The site on this target, a DUF2262 domain-containing protein from Rhodopirellula, poses a mixed chemical problem. Its strands place acidic side chains beside aromatic ones, and the neighboring loops add both charged and nonpolar groups. A binder has to cover the nonpolar surface without stranding charges away from water or a partner.

Target sequence: MRWMDHALDESIRRIKTPIQVSSVAGLGELRQFADRWEIELCPDAPHLSIIAPTISIDAPDEGPTPEQLDLIRQLPQQYASIESRIREELQSYFADMGAPEDYETVNFGSVDAHILSPDDEIDLEVWYSSIPEHGYMGYSVCLRDWKVHEIYGGD

Starting minibinder (88 residues): MENLVFKKVKANKPLLRIEMEMIALIEEGADAALVEITPPEDTEKSKKRLKRAVVRLERFAEEFPDYELDVWGDEDGNYLLLLRRKPQ

This is the structural model for those sequences.
Amino acid sequence: MRWMDHALDESIRRIKTPIQVSSVAGLGELRQFADRWEIELCPDAPHLSIIAPTISIDAPDEGPTPEQLDLIRQLPQQYASIESRIREELQSYFADMGAPEDYETVNFGSVDAHILSPDDEIDLEVWYSSIPEHGYMGYSVCLRDWKVHEIYGGD
Amino acid sequence: MENLVFKKVKANKPLLRIEMEMIALIEEGADAALVEITPPEDTEKSKKRLKRAVVRLERFAEEFPDYELDVWGDEDGNYLLLLRRKPQ
Repeated sequence: MRWMDHALDESIRRIKTPIQVSSVAGLGELRQFADRWEIELCPDAPHLSIIAPTISIDAPDEGPTPEQLDLIRQLPQQYASIESRIREELQSYFADMGAPEDYETVNFGSVDAHILSPDDEIDLEVWYSSIPEHGYMGYSVCLRDWKVHEIYGGD
Repeated sequence: MENLVFKKVKANKPLLRIEMEMIALIEEGADAALVEITPPEDTEKSKKRLKRAVVRLERFAEEFPDYELDVWGDEDGNYLLLLRRKPQ
């Protein structure tokens, strides 16, 4: 108990309950938290099934910009058009790390999307996680204007 | 006597190491674990990356309904995570 009391004295608990909830026509439920924004896409919204329907947004204090929401609207079409390039970039990244594995056969069990701040060099991050049988590997593909800007991940 | 574990982790660029640590702790039968995570660099880029990774980790923890994950953050971008087995 002493170590727990010490650790908690110097920290700020994150609030898991949204401060505010609203709706974005054609997309879904927008939630504001103390430290982030999220949107939960409704079933009728255009979305790729391989990408989780809860998308985090690094929005201004007043909420997501129209440009940030437009990225979410474009995601199904634009992702399909760049997916082969993303795969090529990931395979090149794996080779540069000195991992001789064939990542074409890696089963990515989940893919998450994060919309970045208007002030950032990138505007979209797509996070790829492998399934347990592939060791829970995770990689971030950072995009700007639907082009791969950077990949990070691995250990 | 409870099975308590304390770990300090420097966040690297994939945070799946932390998820693997949580799974290992659960498989070892830990009743509670405290994990301290710090960004690898004192930059806004590094802090923002850690913040997004913690959001993903909170969603991942929902796959383990017998456990509860509590998260604390400070103004320097550090996080404390407390994973606890729920009472039966």

The binder's second helix lies against the target's strands, its first helix meets the loop around target Y136, and its third strand runs beside the loop containing target K16. All structures are computed, and each effect comes from comparing modelled interfaces, not from measurement. Substitutions are always in the binder and are made on the best design so far.

## Variant 1: R17K

R17K leaves predicted binding unchanged. In the first helix, R17 forms a salt bridge with target D155, whereas lysine finds no steady partner. That bridge appears dispensable, and the starting design is kept.

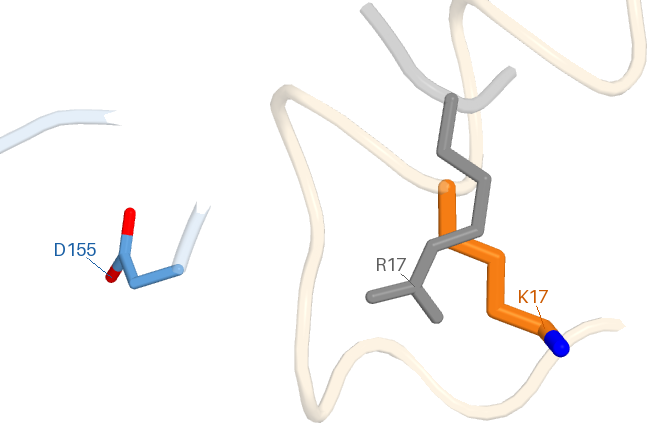
R17K near target D155, with the old side chain in gray, the new one in orange and target residues in blue. The close-ups each come from a single predicted structure, whose polar contacts are dashed; the text follows the consensus of the predictions, so the two can differ.

## Variant 2: L16E/Y79F

L16E/Y79F produces neither a predicted gain nor a loss. L16 rests against target Y136, M137 and G138, while glutamate lies against target M137 and G154. Position 79, in the fourth strand, has no steady target contact either way. Neither substitution is retained.

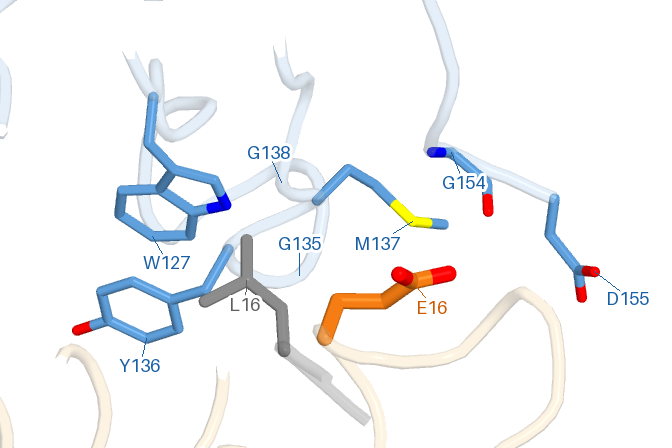
L16E with target Y136, M137, G138 and G154.

## Variant 3: R56S

With R56S, predicted binding is improved. In the second helix, R56 hydrogen-bonds to target H114 and pairs with target E125. Serine gives up the salt bridge but hydrogen-bonds to target D112 and H114, and still touches target W127. A small hydroxyl group may suit this polar patch, though contacts also change elsewhere and the cause is uncertain. This becomes the best design so far.

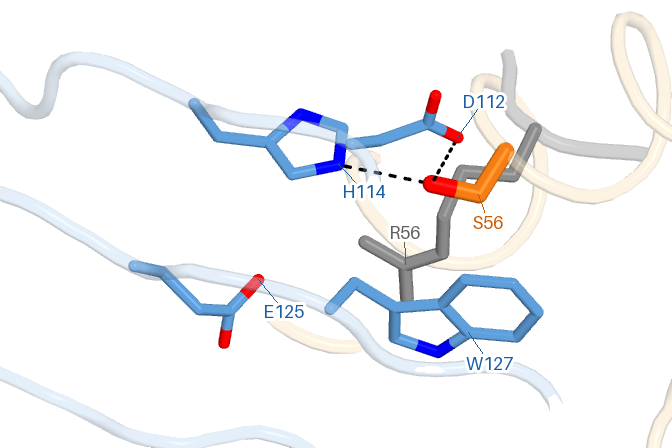
R56S with target D112, H114, E125 and W127.

## Variant 4: V55I/F60W

V55I/F60W yields a predicted gain. Both positions are in the second helix. Isoleucine keeps valine's contacts with target R36 and H114 and also reaches target S56. At position 60, phenylalanine's contact with target Y136 gives way to tryptophan's with target S129. The larger side chains may fill the interface better, but their contributions cannot be separated. Both are carried forward.

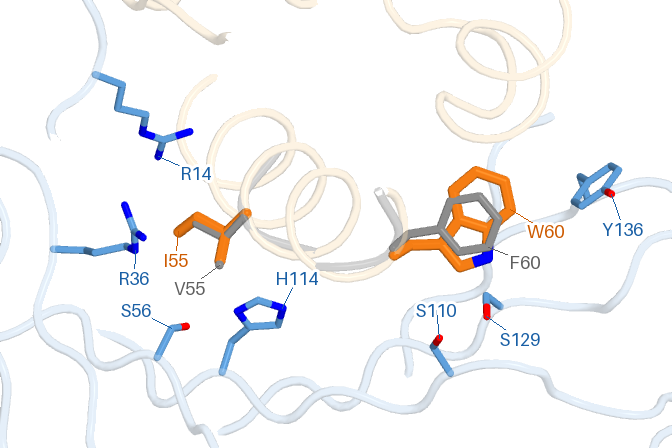
V55I/F60W with target R36, S56, H114, S129 and Y136.

## Variant 5: R17K/S56R

Predicted binding holds level with R17K/S56R. R17 now hydrogen-bonds to the backbone of target G135, while lysine only grazes target Y136. Arginine at 56 lies against target D112, H114 and W127, keeping serine's hydrogen bond to H114 but not that to D112. Serine's earlier advantage is not evident in this setting, and the pair is not adopted.

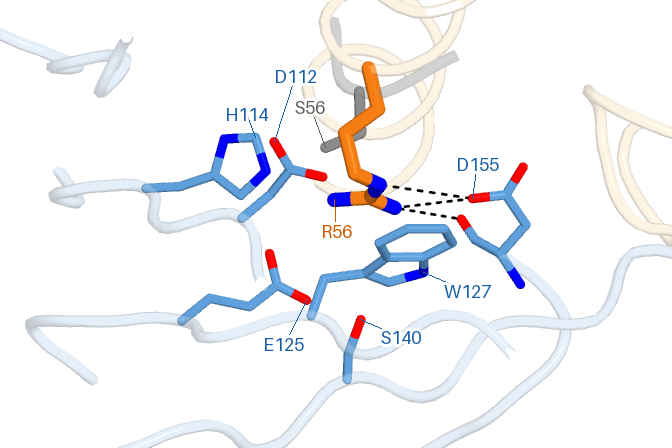
S56R with target D112, H114 and W127.

## Variant 6: L16K/I55V

L16K/I55V makes no difference to predicted binding. Lysine retains leucine's contact with target Y136 and adds hydrogen bonds to target S129 and the backbone of target F108. Valine loses isoleucine's reach to target S56. The effects may be small or may cancel, and the best design so far stands.

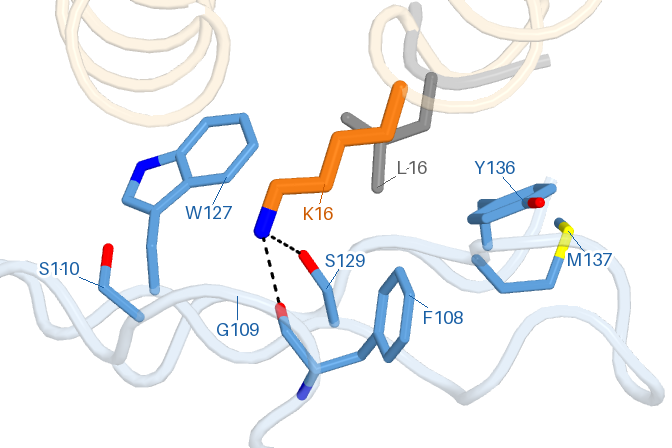
L16K with target F108, S129 and Y136.

## Variant 7: R49W

R49W reduces predicted binding. From the second helix, R49 forms a salt bridge with target E150 and lies against target Y152. Tryptophan only brushes target E125, S140 and Y152. A rigid, neutral ring apparently cannot replace a flexible cation that serves both an acid and an aromatic neighbor, so R49 stays.

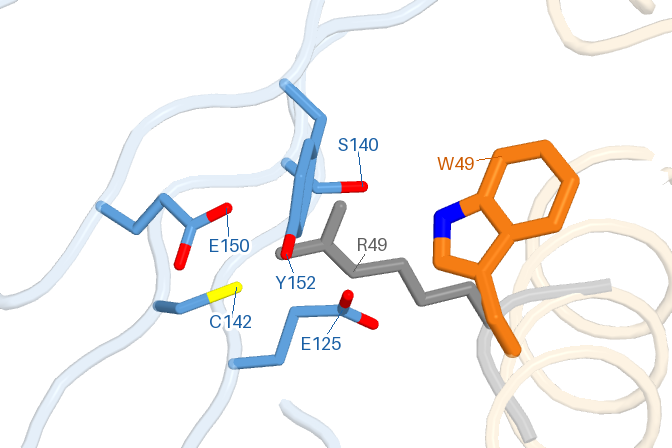
R49W with target E125, S140, E150 and Y152.

## Variant 8: R17K

On the best design so far, R17K alone leaves predicted binding unchanged. The hydrogen bond to the backbone of target G135 gives way to glancing contacts with target G135, Y136 and M137. That bond seems to contribute little, and lysine is not taken forward.

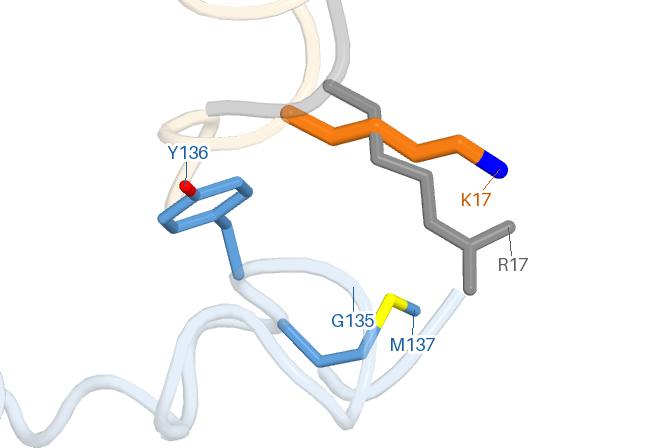
R17K with target G135, Y136 and M137.

## Variant 9: R52Q

R52Q causes a large predicted loss. In the middle of the second helix, R52 lies against target H114, L116 and E125 and forms a salt bridge with E125. Glutamine touches the same residues and hydrogen-bonds to H114, but has no charge to offer the acid. The missing salt bridge is the likely cause, and R52 is kept.

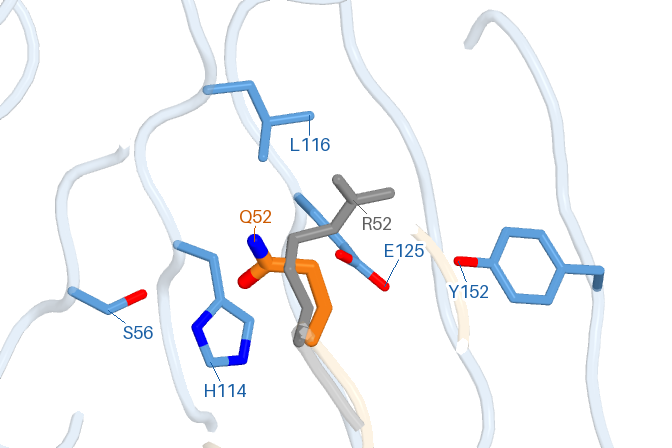
R52Q with target H114, L116 and E125.

## Variant 10: V54Q/V71Y

Predicted binding is reduced by V54Q/V71Y. Position 54, in the second helix, barely reaches the target with either side chain. In the third strand, V71 touches target R14 and makes a backbone-to-backbone hydrogen bond with it. Tyrosine instead contacts target I15 and hydrogen-bonds to target R36, and the binder shifts on the target. Its bulk may disturb the backbone pairing, although V54Q could also contribute. Both are discarded.

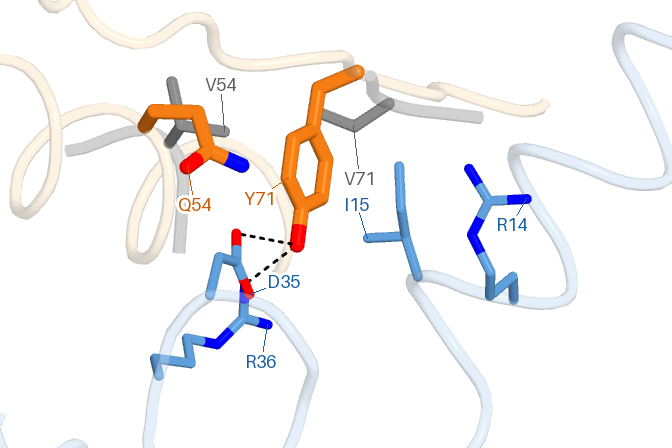
V54Q/V71Y with target R14, I15 and R36.

## Variant 11: S56I/D74L

S56I/D74L gives a predicted loss. Isoleucine touches target D112, H114 and W127 but cannot make serine's hydrogen bonds. In the third strand, D74 has no steady contact and leucine only skims target A7. A nonpolar group against target D112 is a plausible cause, but it is not tested alone. The pair is dropped.

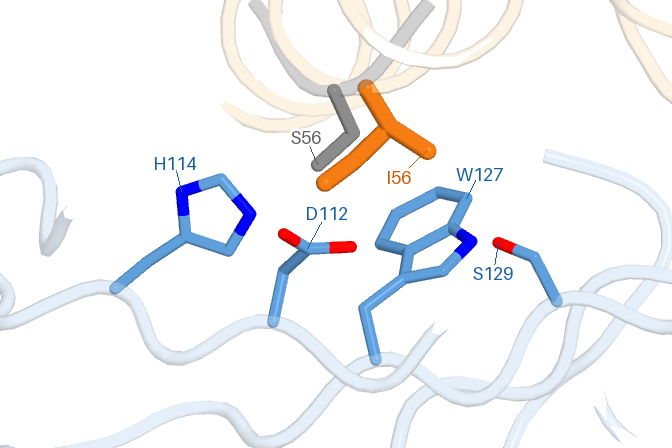
S56I with target D112, H114 and W127.

## Variant 12: R17L

R17L has no effect on predicted binding. Leucine loses the hydrogen bond to target G135 and makes only marginal contact with target Y136. Even the positive charge seems unnecessary here. The design is left as it was.

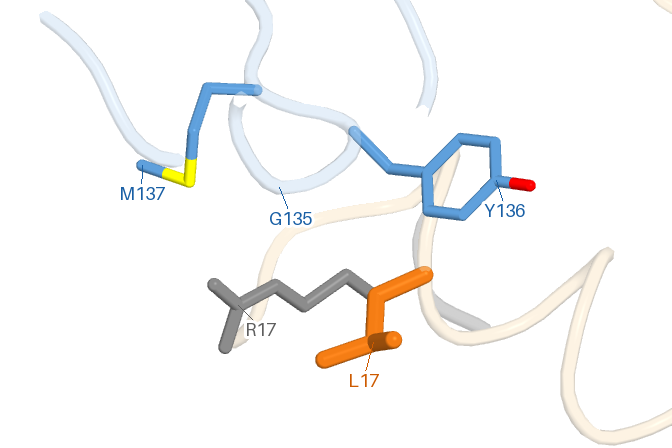
R17L with target G135, Y136 and M137.

## Variant 13: D70T

After D70T, predicted binding is about the same. The third-strand aspartate forms a salt bridge with target R13, which threonine simply rests against. The backbone hydrogen bond from binder L69 to target K16 also disappears. These polar contacts seem replaceable, and the substitution is not retained.

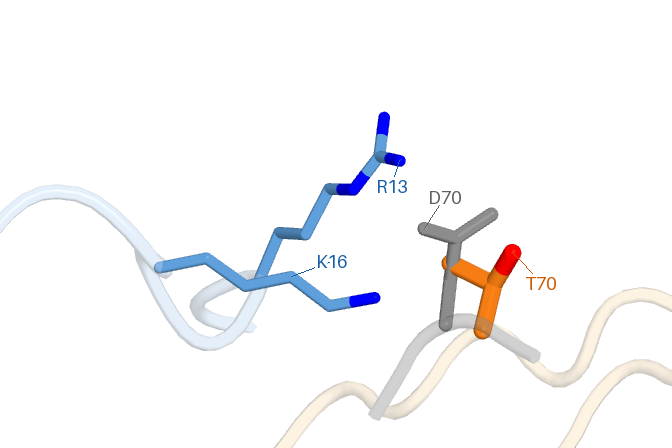
D70T with target R13 and K16.

## Variant 14: R52L

R52L results in a predicted loss. Leucine still lies against target H114 and L116 but loses all contact with target E125. As with glutamine, this points to a need for the salt bridge, although the contacts do not explain why leucine costs less. R52 remains.

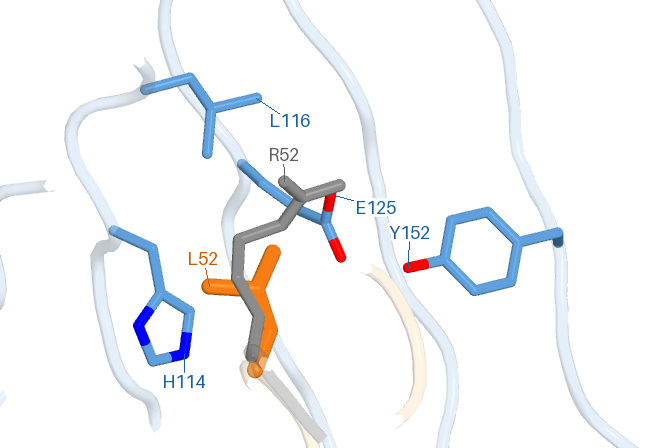
R52L with target H114, L116 and E125.

## Variant 15: K51R/D74T

K51R/D74T leaves predicted binding steady. In the second helix, arginine keeps lysine's packing and hydrogen bond to the backbone of target D35, and adds a salt bridge with target D58. Threonine at 74 gains only faint contact with target S11 and I12. The added bridge brings no net benefit, and neither substitution is kept.

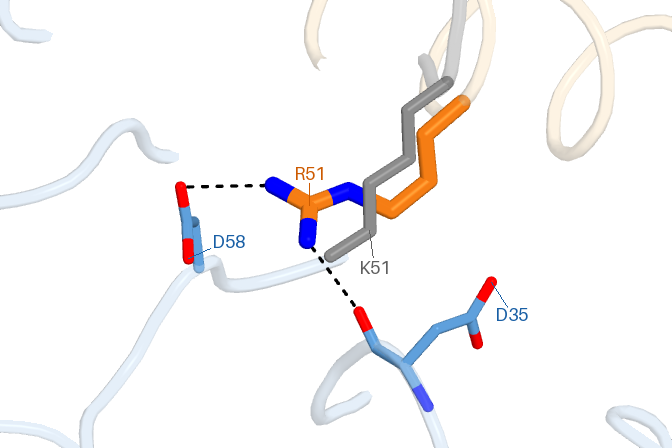
K51R with target D35 and D58.

## Variant 16: L82K/R84V

Predicted binding is unchanged with L82K/R84V. Neither fourth-strand position holds a steady target contact before or after, which probably explains why moving a charge between them is tolerated. The best design so far is unaltered.

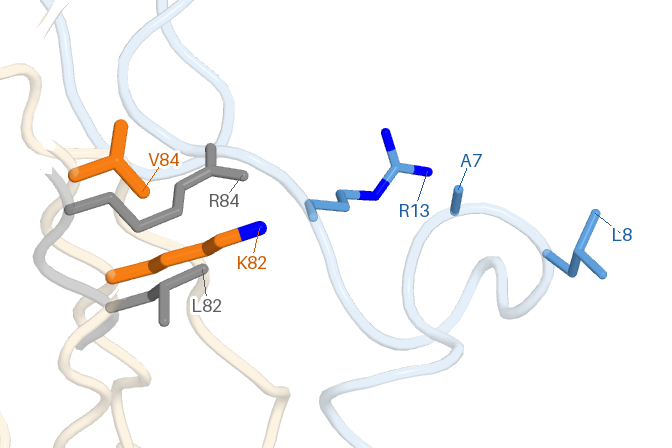
L82K/R84V with target A7, L8 and R13.

## Variant 17: L16R/S56R

L16R/S56R improves predicted binding. R16 keeps leucine's contact with target Y136 and extends to target W127, where its flat, charged group could suit the aromatic ring. R56 trades serine's hydrogen bonds for a salt bridge with target E125, while touching target D112 and W127. Binder R52 also gains a hydrogen bond to target Y152. S56R brought no gain alongside R17K, which hints at a role for R16, but L16R is never tested alone. Both are carried forward.

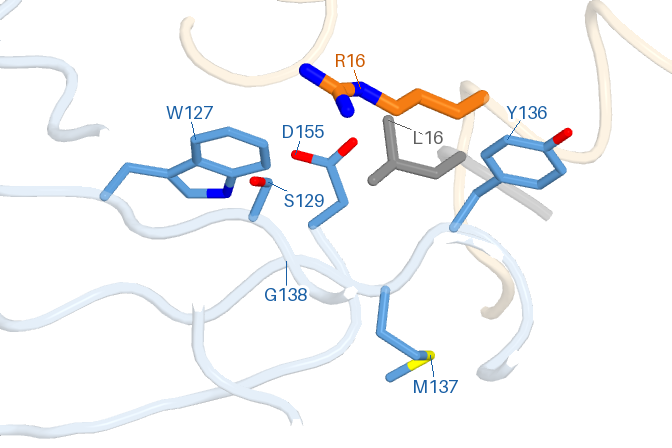
L16R with target W127, Y136 and M137.

## Resulting design

The best design overall comes from variant 17: MENLVFKKVKANKPLRRIEMEMIALIEEGADAALVEITPPEDTEKSKKRLKRAVIRLERWAEEFPDYELDVWGDEDGNYLLLLRRKPQ

It differs from the start by L16R/V55I/F60W, with position 56 back to arginine. Its modelled interface is confident, and its predicted binding is greatly improved over the start.

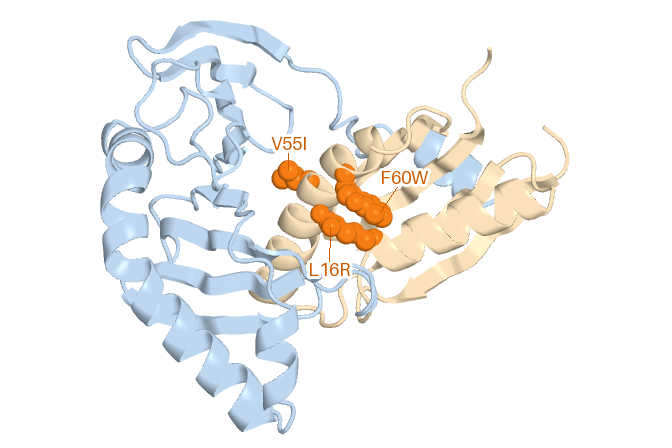
The whole final complex, with the target in pale blue, the binder in pale orange and side chains that differ from the start as orange spheres.

## What the target wants

The predictions favor a positively charged second helix facing the target's acidic and aromatic strands. The clearest preferences are arginine at binder position 52, paired with target E125, and at 49, against target E150 and Y152. The neutral replacements tried at both reduce predicted binding. Binder K45, K48, K51 and R59 add salt bridges to target E150, D120, D58 and E38/D112, respectively, though their individual importance is not established.

At binder position 56, the predictions favor a polar side chain, with serine or arginine preferred according to context. They also favor I55 and W60 as a pair, finally resting against target R36 and Y136, and R16 together with R56, both touching target W127. Positions 17, 70, 79, 82 and 84 appear tolerant of the substitutions tried.

The main thing to avoid is removing the charge at 49 or 52. On weaker evidence from paired substitutions, the predictions also disfavor a nonpolar residue at 56 and a bulky one at 71, where the binder's third strand runs along the target's loop.